# Mutating a helical minibinder against holo-[acyl-carrier-protein] synthase

The target, holo-[acyl-carrier-protein] synthase from Nitrobacteraceae: MMVLGHGVDLVDVESIRRWIEDPRDPLVSRCFNAEEITEIGEGSDRVERLAGRFAAKEAVLKALGTGYGAGISFKDVVVRRNAGCPPEVVLRGGAASAAAAMGVIDWKLSISHAGGMSIASAIALGVPPQSAHPAEGPR

The starting binder, 66 residues long: SSSEEKLKVLEELIKLFFKSFKELFEKMIKKGDPKKIKIFVKLFLKQFFNILKDFLKDIEKEEKKQ

This is the structural model for those sequences.
């Protein structure tokens, strides 16, 4: 098993707030699925949680090495969080296909907040298909 | 699935985090916002520790299965 990709992204929470409040560009509905919005919920820290998940989506996409025009969207990268657990990554559509093609079998994801900033780190772990273990392993 | 495999993955994690730190730090300095640099360094170190701890926990779980 090896590191197949890595991404880190830093987001200004106030930039996310301005995007959410812009009625001409519904960023939230373009970047987040309904289940994600429901899970984030309401409350005074809602914008900070959105900023953290946006950074996480960016970090995952960077780790996949996917460029613009690959048919992959932020909605393809779903971030889930159970109380007291690390955040989890669930991939869909083009992002799932890209990860499978790289040989990704696991993700490490971290999100942190301080001072009006959110940061996320993503590590893709697995075995490249070209390096996949042959059937004639150890005798 | 040996000490050598664990060390190789750990070495690669350290290299990638250093590369990412350098790139982000250079961008922060170019923007000229020194009050945010301290926050960035704190947050980046948190990321490194969190990822490292999560990785080590998974190795421990895998060893117990064997």
């Amino acid at each position: 098993m090896m590191v197949l990709g890595h991404g880190v992204d830093l987001v200004d929470v106030e930039s996310i707030r301005r995007w959410i409040e812009d009625p001409r560009d519904p960023l939230v509905s373009r970047c987040f699925n309904a289940e994600e919005i429901t899970e984030i919920g309401e409350g005074s820290d809602r914008v900070e949680r959105l900023a953290g998940r946006f950074a996480a989506k960016e970090a995952v996409l960077k780790a996949l090495g996917t460029g613009y025009g690959a048919g992959i969207s932020f909605k393809d990268v779903v971030v889930r969080r159970n109380a007291g657990c690390p955040p989890e990554v669930v991939l869909r559509g083009g992002a799932a296909s890209a990860a499978a093609a790289m040989g990704v079998i696991d993700w490490k994801l971290s999100i942190s907040h301080a001072g009006g900033m959110s940061i996320a780190s993503a590590i893709a772990l697995g075995v490249p298909p070209q390096s996949a273990h042959p059937a004639e392993g150890p005798r | 699935s040996s000490s050598e495999e664990k060390l190789k993955v750990l070495e690669e994690l350290i290299k990638l985090f250093f590369k990412s730190f350098k790139e982000l730090f250079e961008k922060m300095i170019k923007k000229g916002d020194p009050k945010k640099i301290k926050i960035f360094v704190k947050l980046f170190l948190k990321q490194f520790f969190n990822i490292l701890k999560d990785f080590l926990k998974d190795i421990e779980k895998e060893e117990k299965k064997q």

The site is mostly a surface of β-strands, with two binder helices lying against it. Helix 1 covers the target's Val3, His6, Val8 and Ile123. Helix 2 runs from the target's Asp12 and Met117, past Ile119 and a cluster of serines, to Lys108 and Asp106.

Every structure and every effect on binding here is a computed estimate, and none has been measured. Each step makes one mutation in the incumbent, the best binder so far.

## Step 1: L13I

L13I is predicted to strengthen binding greatly and becomes the incumbent. In helix 1, Leu13 rests against the target's Val3 and Ile123, whereas isoleucine only grazes them. The β-branched side chain may suit the local packing better, but the contacts do not explain the gain.

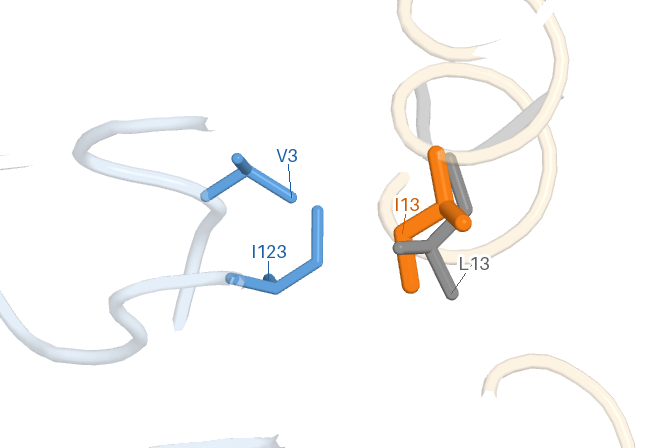
L13I beside the target's Val3 and Ile123, with the old side chain gray, the new one orange and target residues blue. Each close-up shows one of several predicted models, with close polar atoms joined by dashes; the text goes by what most predictions agree on, which may be fewer bonds.

## Step 2: L16A

L16A leaves predicted binding about level, so the incumbent stays. Alanine gives up the leucine's contact with the target's Val3 but still touches His6, now with a backbone hydrogen bond. The binder's Glu12 also bonds to the target's Val3 backbone, perhaps offsetting the loss.

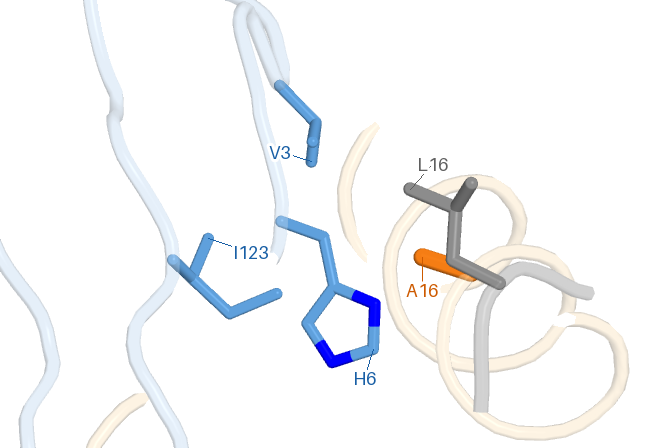
L16A with the target's Val3, His6 and Ile123.

## Step 3: F44R

F44R comes out far behind in the prediction. Like the phenylalanine in helix 2, arginine reaches the target's Val8 and Ile119, but it probably pays for bringing a charge among hydrocarbons. Helix 1 loosens too: Phe17 leaves the target's Ser121 and Ile123, and Ser20 loses its hydrogen bond to the target's His6.

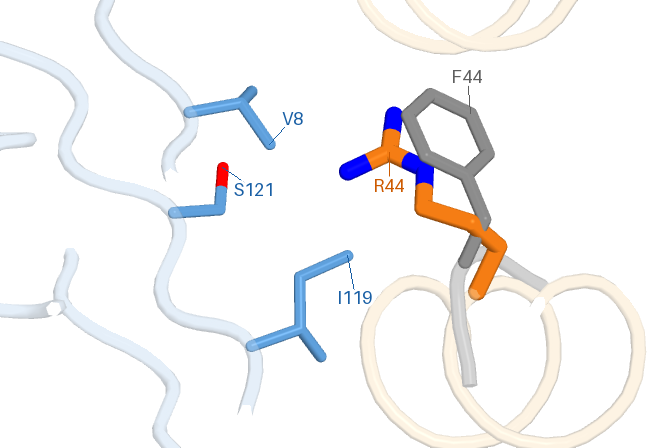
F44R with the target's Val8, Ile119 and Ser121.

## Step 4: L24V

The prediction puts L24V behind the incumbent. Leu24 extends from helix 1 to the target's Val8, while the shorter valine merely brushes Leu10. The binder's Phe44 also loses the target's Val8 and Ile119, suggesting that the leucine supports a shared hydrophobic cluster.

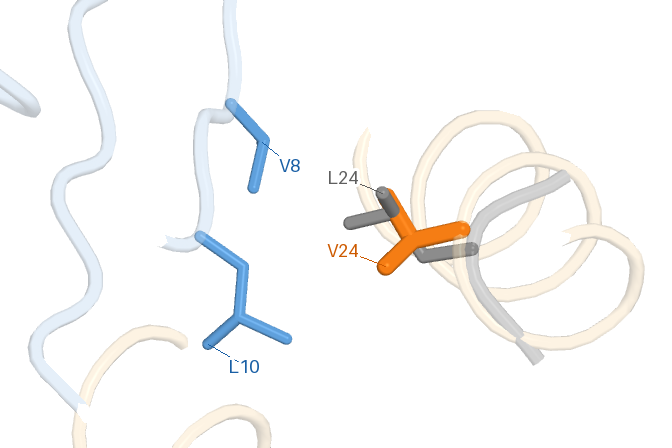
L24V with the target's Val8 and Leu10.

## Step 5: D58L

D58L is predicted to weaken binding sharply. Late in helix 2, Asp58 forms a salt bridge with the target's Lys108 while sitting near the like charge of Asp106. Leucine hardly reaches either, so the lost attraction apparently outweighs any relief from repulsion.

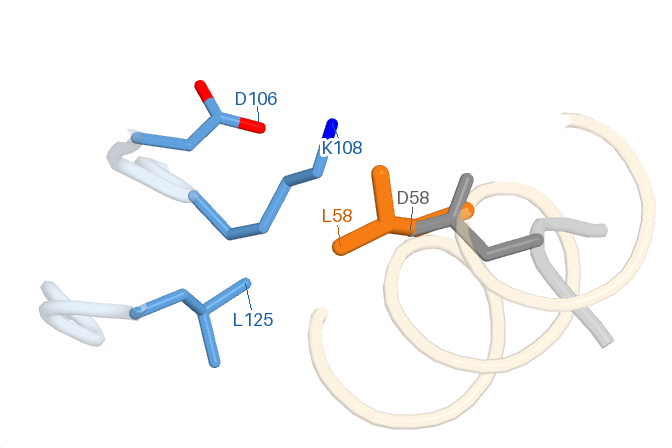
D58L with the target's Asp106, Lys108 and Leu125.

## Step 6: F44L

With F44L, the design falls far behind in the prediction. Leucine holds the target's Ile119 but loses Val8, and the binder's Phe17 slips off the target's Ile123. Taken with the arginine result, this suggests the position needs both the bulk and the nonpolar face of the ring.

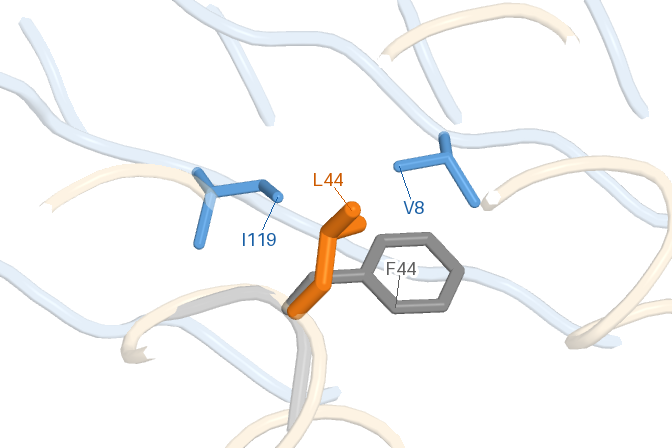
F44L with the target's Val8 and Ile119.

## Step 7: F40H

Predicted binding is much weaker with F40H. Histidine keeps the phenylalanine's contact with the target's Leu10 and adds Met117, which the binder's Lys36 releases. The likely cost is a polar ring in greasy surroundings, where its nitrogens are poorly satisfied.

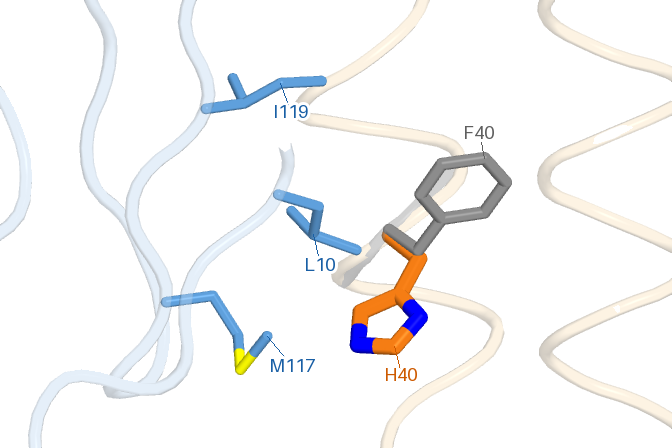
F40H with the target's Leu10, Met117 and Ile119.

## Step 8: F40L

F40L comes out roughly even in the prediction and is not kept. Leucine only skims the target's Leu10 and Ile119, and its neighbours rearrange. Among other shifts, the binder's Phe21 gains the target's Val8 and Ile119, while Lys36 loses its salt bridge to the target's Asp12. Hydrophobicity seems to matter more here than aromaticity.

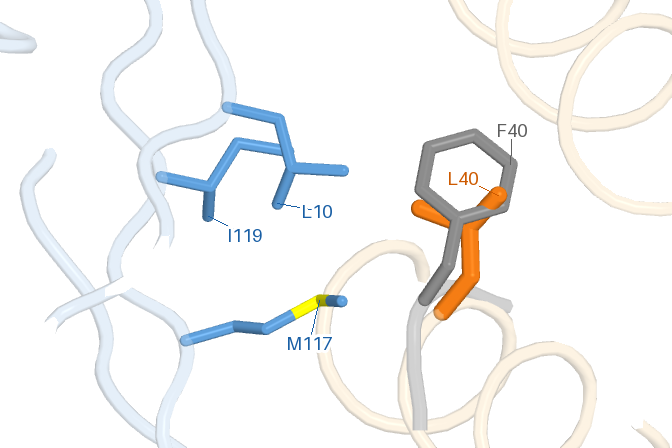
F40L with the target's Leu10, Met117 and Ile119.

## Step 9: S20A

S20A makes no real difference to predicted binding, and serine stays. Alanine retains contact with the target's Val8 but cannot make the hydroxyl's hydrogen bond to His6. That bond may be worth little more than the bonds to water it replaces.

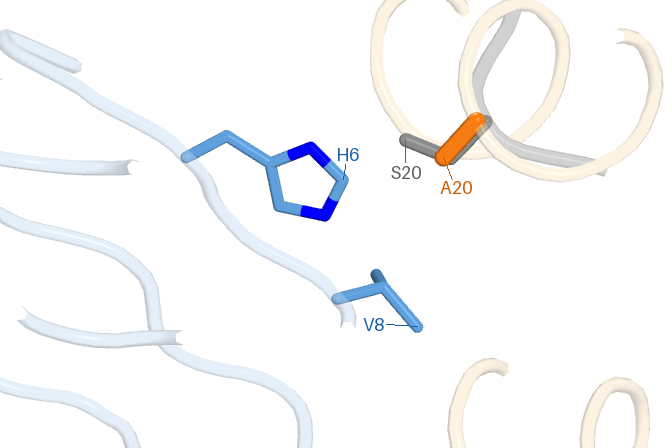
S20A with the target's His6 and Val8.

## Step 10: I51L

I51L is predicted to weaken binding substantially. Ile51 lies along the target strand at Lys108, Leu109 and Ser110, and leucine loses Leu109. The binder's Asn50 also drops its hydrogen bond to the target's Ser110, and Phe17 leaves the target's Ile123. These side chains are isomers, so shape is the probable cause.

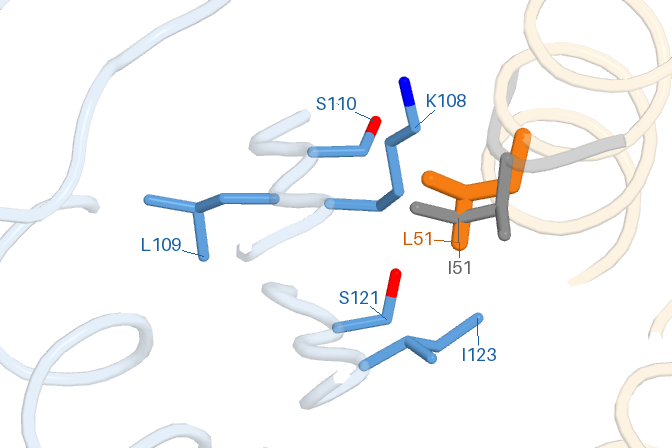
I51L with the target's Lys108, Leu109, Ser110, Ser121 and Ile123.

## Step 11: I39A

I39A comes out behind in the prediction. Early in helix 2, Ile39 covers the target's Ala114, Gly115 and Met117, around a turn. Alanine scarcely reaches them, presumably leaving that surface underfilled.

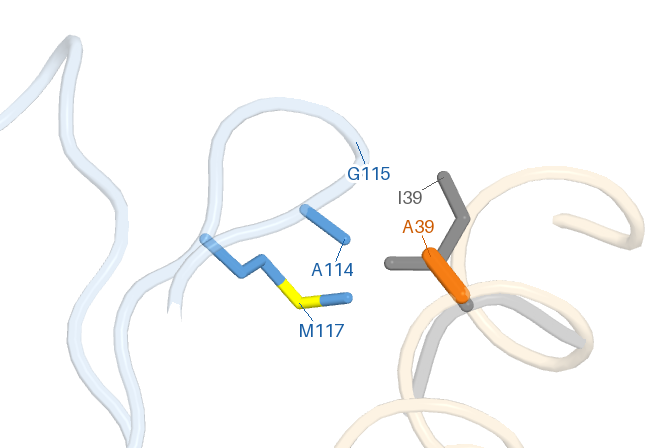
I39A with the target's Ala114, Gly115 and Met117.

## Step 12: I39F

I39F is also predicted to weaken binding. The ring touches the target's Ala114 and Gly115 but misses Met117. Both substitutions largely give up that methionine, which suggests that isoleucine has the size and shape to span the turn.

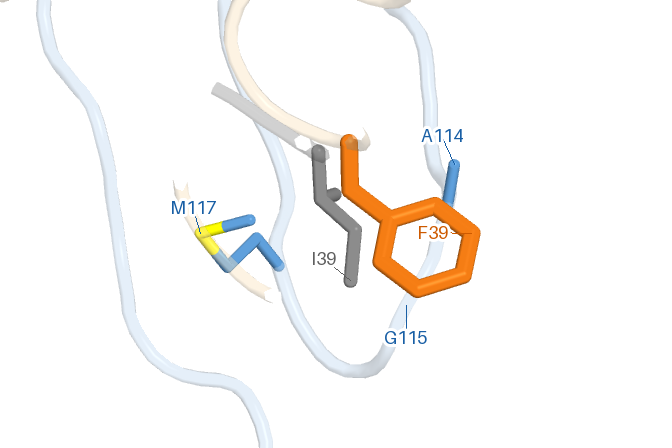
I39F with the target's Ala114, Gly115 and Met117.

## Step 13: Q47D

Q47D comes out ahead in the prediction and joins L13I in the incumbent. From the middle of helix 2, Gln47 hydrogen-bonds to the target's Ser110, Ser112 and Ser121, including the Ser121 backbone. Aspartate keeps this network and the contact with the target's Ile119, shedding only Ala120. With no new partner, the gain may come from a carboxylate accepting stronger hydrogen bonds on a shorter, less flexible side chain.

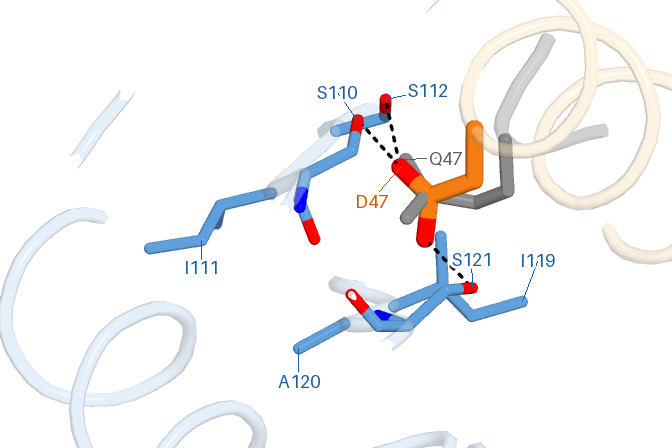
Q47D with the target's Ser110, Ile111, Ser112, Ile119, Ala120 and Ser121.

## Step 14: D58I

D58I lands far behind the new incumbent in the prediction. Isoleucine makes only glancing contact with the target's Lys108, which loses its salt bridges to both position 58 and the binder's Asp54. As with leucine, hydrocarbon seems a poor replacement for the charge.

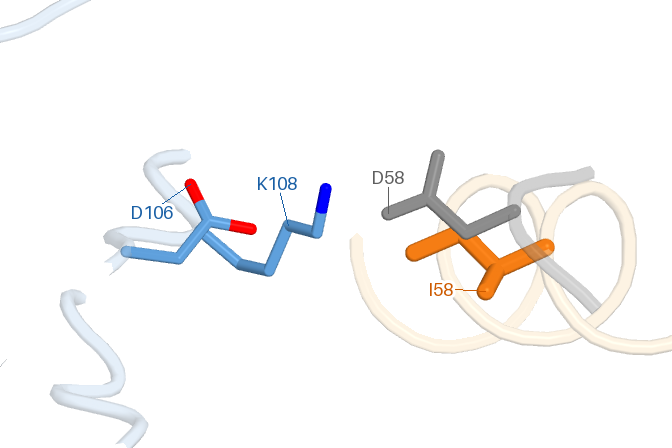
D58I with the target's Asp106 and Lys108.

## Step 15: E12Q

Predicted binding is essentially unchanged by E12Q, which is not carried forward. Glutamine leans on the target's Val3 as glutamate does and adds a hydrogen bond to its backbone. Neither that bond nor the original charge appears decisive.

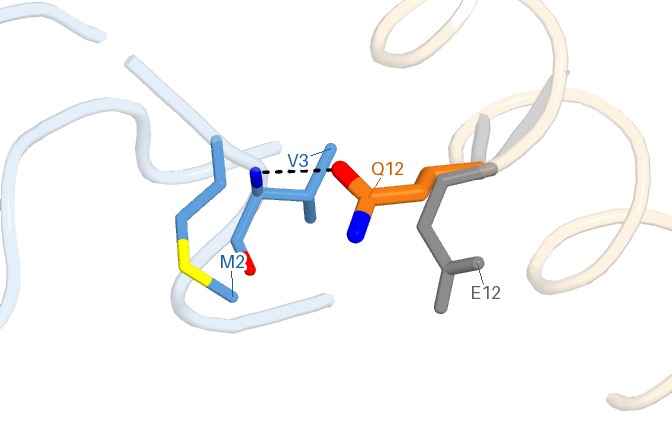
E12Q with the target's Met2 and Val3.

## Step 16: K36R

K36R draws about level in the prediction, so lysine remains. Either residue forms a salt bridge with the target's Asp12 and lies against Met117. A long, positively charged side chain of either kind seems to serve.

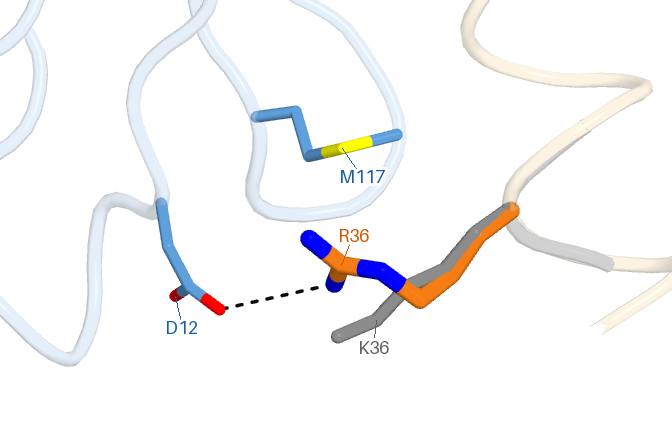
K36R with the target's Asp12 and Met117.

## Step 17: L16D

L16D is predicted to weaken binding. Aspartate keeps the target's His6 and loses Val3. Alanine lost that contact without a net penalty, so the cost more likely comes from placing a charge near a nonpolar patch, or from aspartate's poor helix propensity.

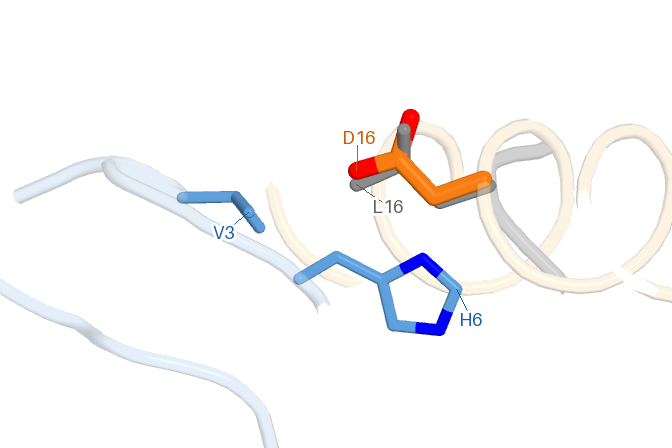
L16D with the target's Val3 and His6.

## Step 18: S20L

The prediction places S20L behind the incumbent. Leucine trades the hydrogen bond to the target's His6 for nonpolar contact with it. Meanwhile the binder's Phe17, Lys36 and Phe40 lose the target's His6, Met117 and Leu10, respectively. Since alanine is tolerated, bulk displacing the helices is a likelier explanation than the missing bond.

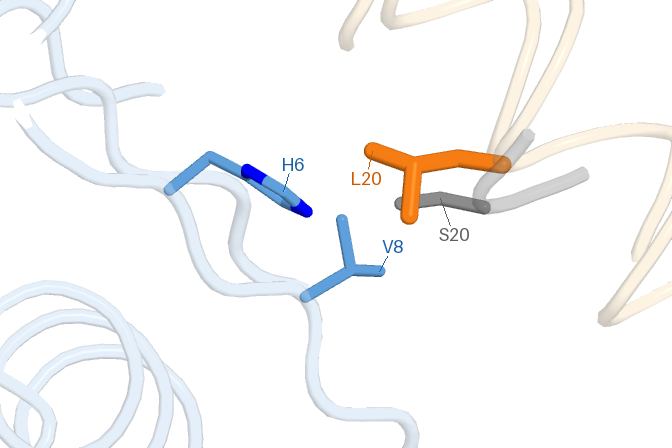
S20L with the target's His6 and Val8.

## Step 19: E5L

E5L has little effect on predicted binding and is not adopted. Near the start of helix 1, Glu5 touches the target's Met1 and hydrogen-bonds to its backbone, while leucine makes only faint contact. This peripheral interaction probably contributes little.

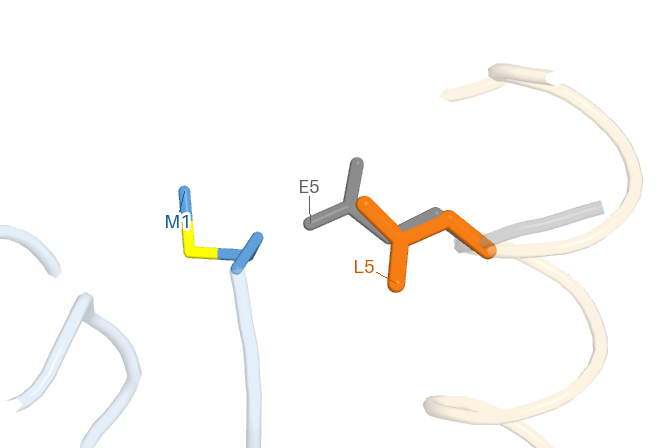
E5L with the target's Met1.

## The resulting design

The best design is L13I + Q47D: SSSEEKLKVLEEIIKLFFKSFKELFEKMIKKGDPKKIKIFVKLFLKDFFNILKDFLKDIEKEEKKQ

It comes out far ahead of the starting binder in the prediction, and its interface is modelled with confidence.

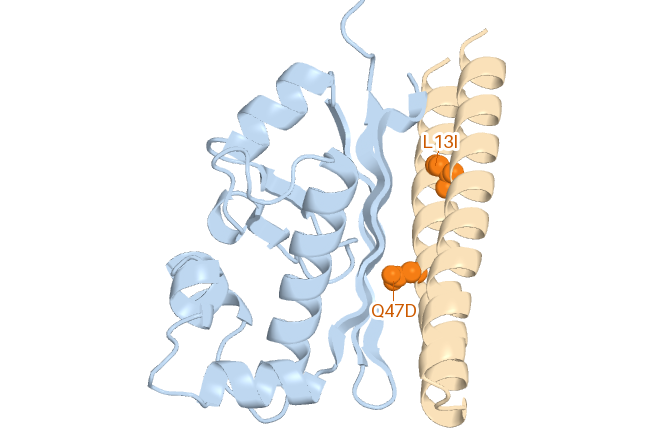
The whole final complex, with the target pale blue, the binder pale orange and the side chains of L13I + Q47D as orange spheres.

## What this target wants from a binder

The predictions favor closely fitted hydrophobic side chains over the target's Val8, Leu10, Ile119 and Ile123. On the binder, that means phenylalanine at 44, leucine at 24, phenylalanine or leucine at 40, and isoleucine at 13. Isoleucine is also preferred at 39, against the turn, and at 51, along the Lys108 to Ser110 strand. The binder's Phe17 and Leu43 belong to this surface too, though neither is mutated.

The favored polar anchors are aspartate at binder position 47, among the target's serines, and at 58, facing its Lys108. Lysine and arginine do equally well opposite the target's Asp12. Binder position 20 is best kept small, while 5 and 12 accept the changes tried and 16 accepts alanine.

The predictions argue against arginine at 44, histidine at 40, aspartate at 16, bulk at 20 and hydrophobic replacements for Asp58. Even conservative swaps need care, since leucine and isoleucine give very different predicted binding at both 13 and 51.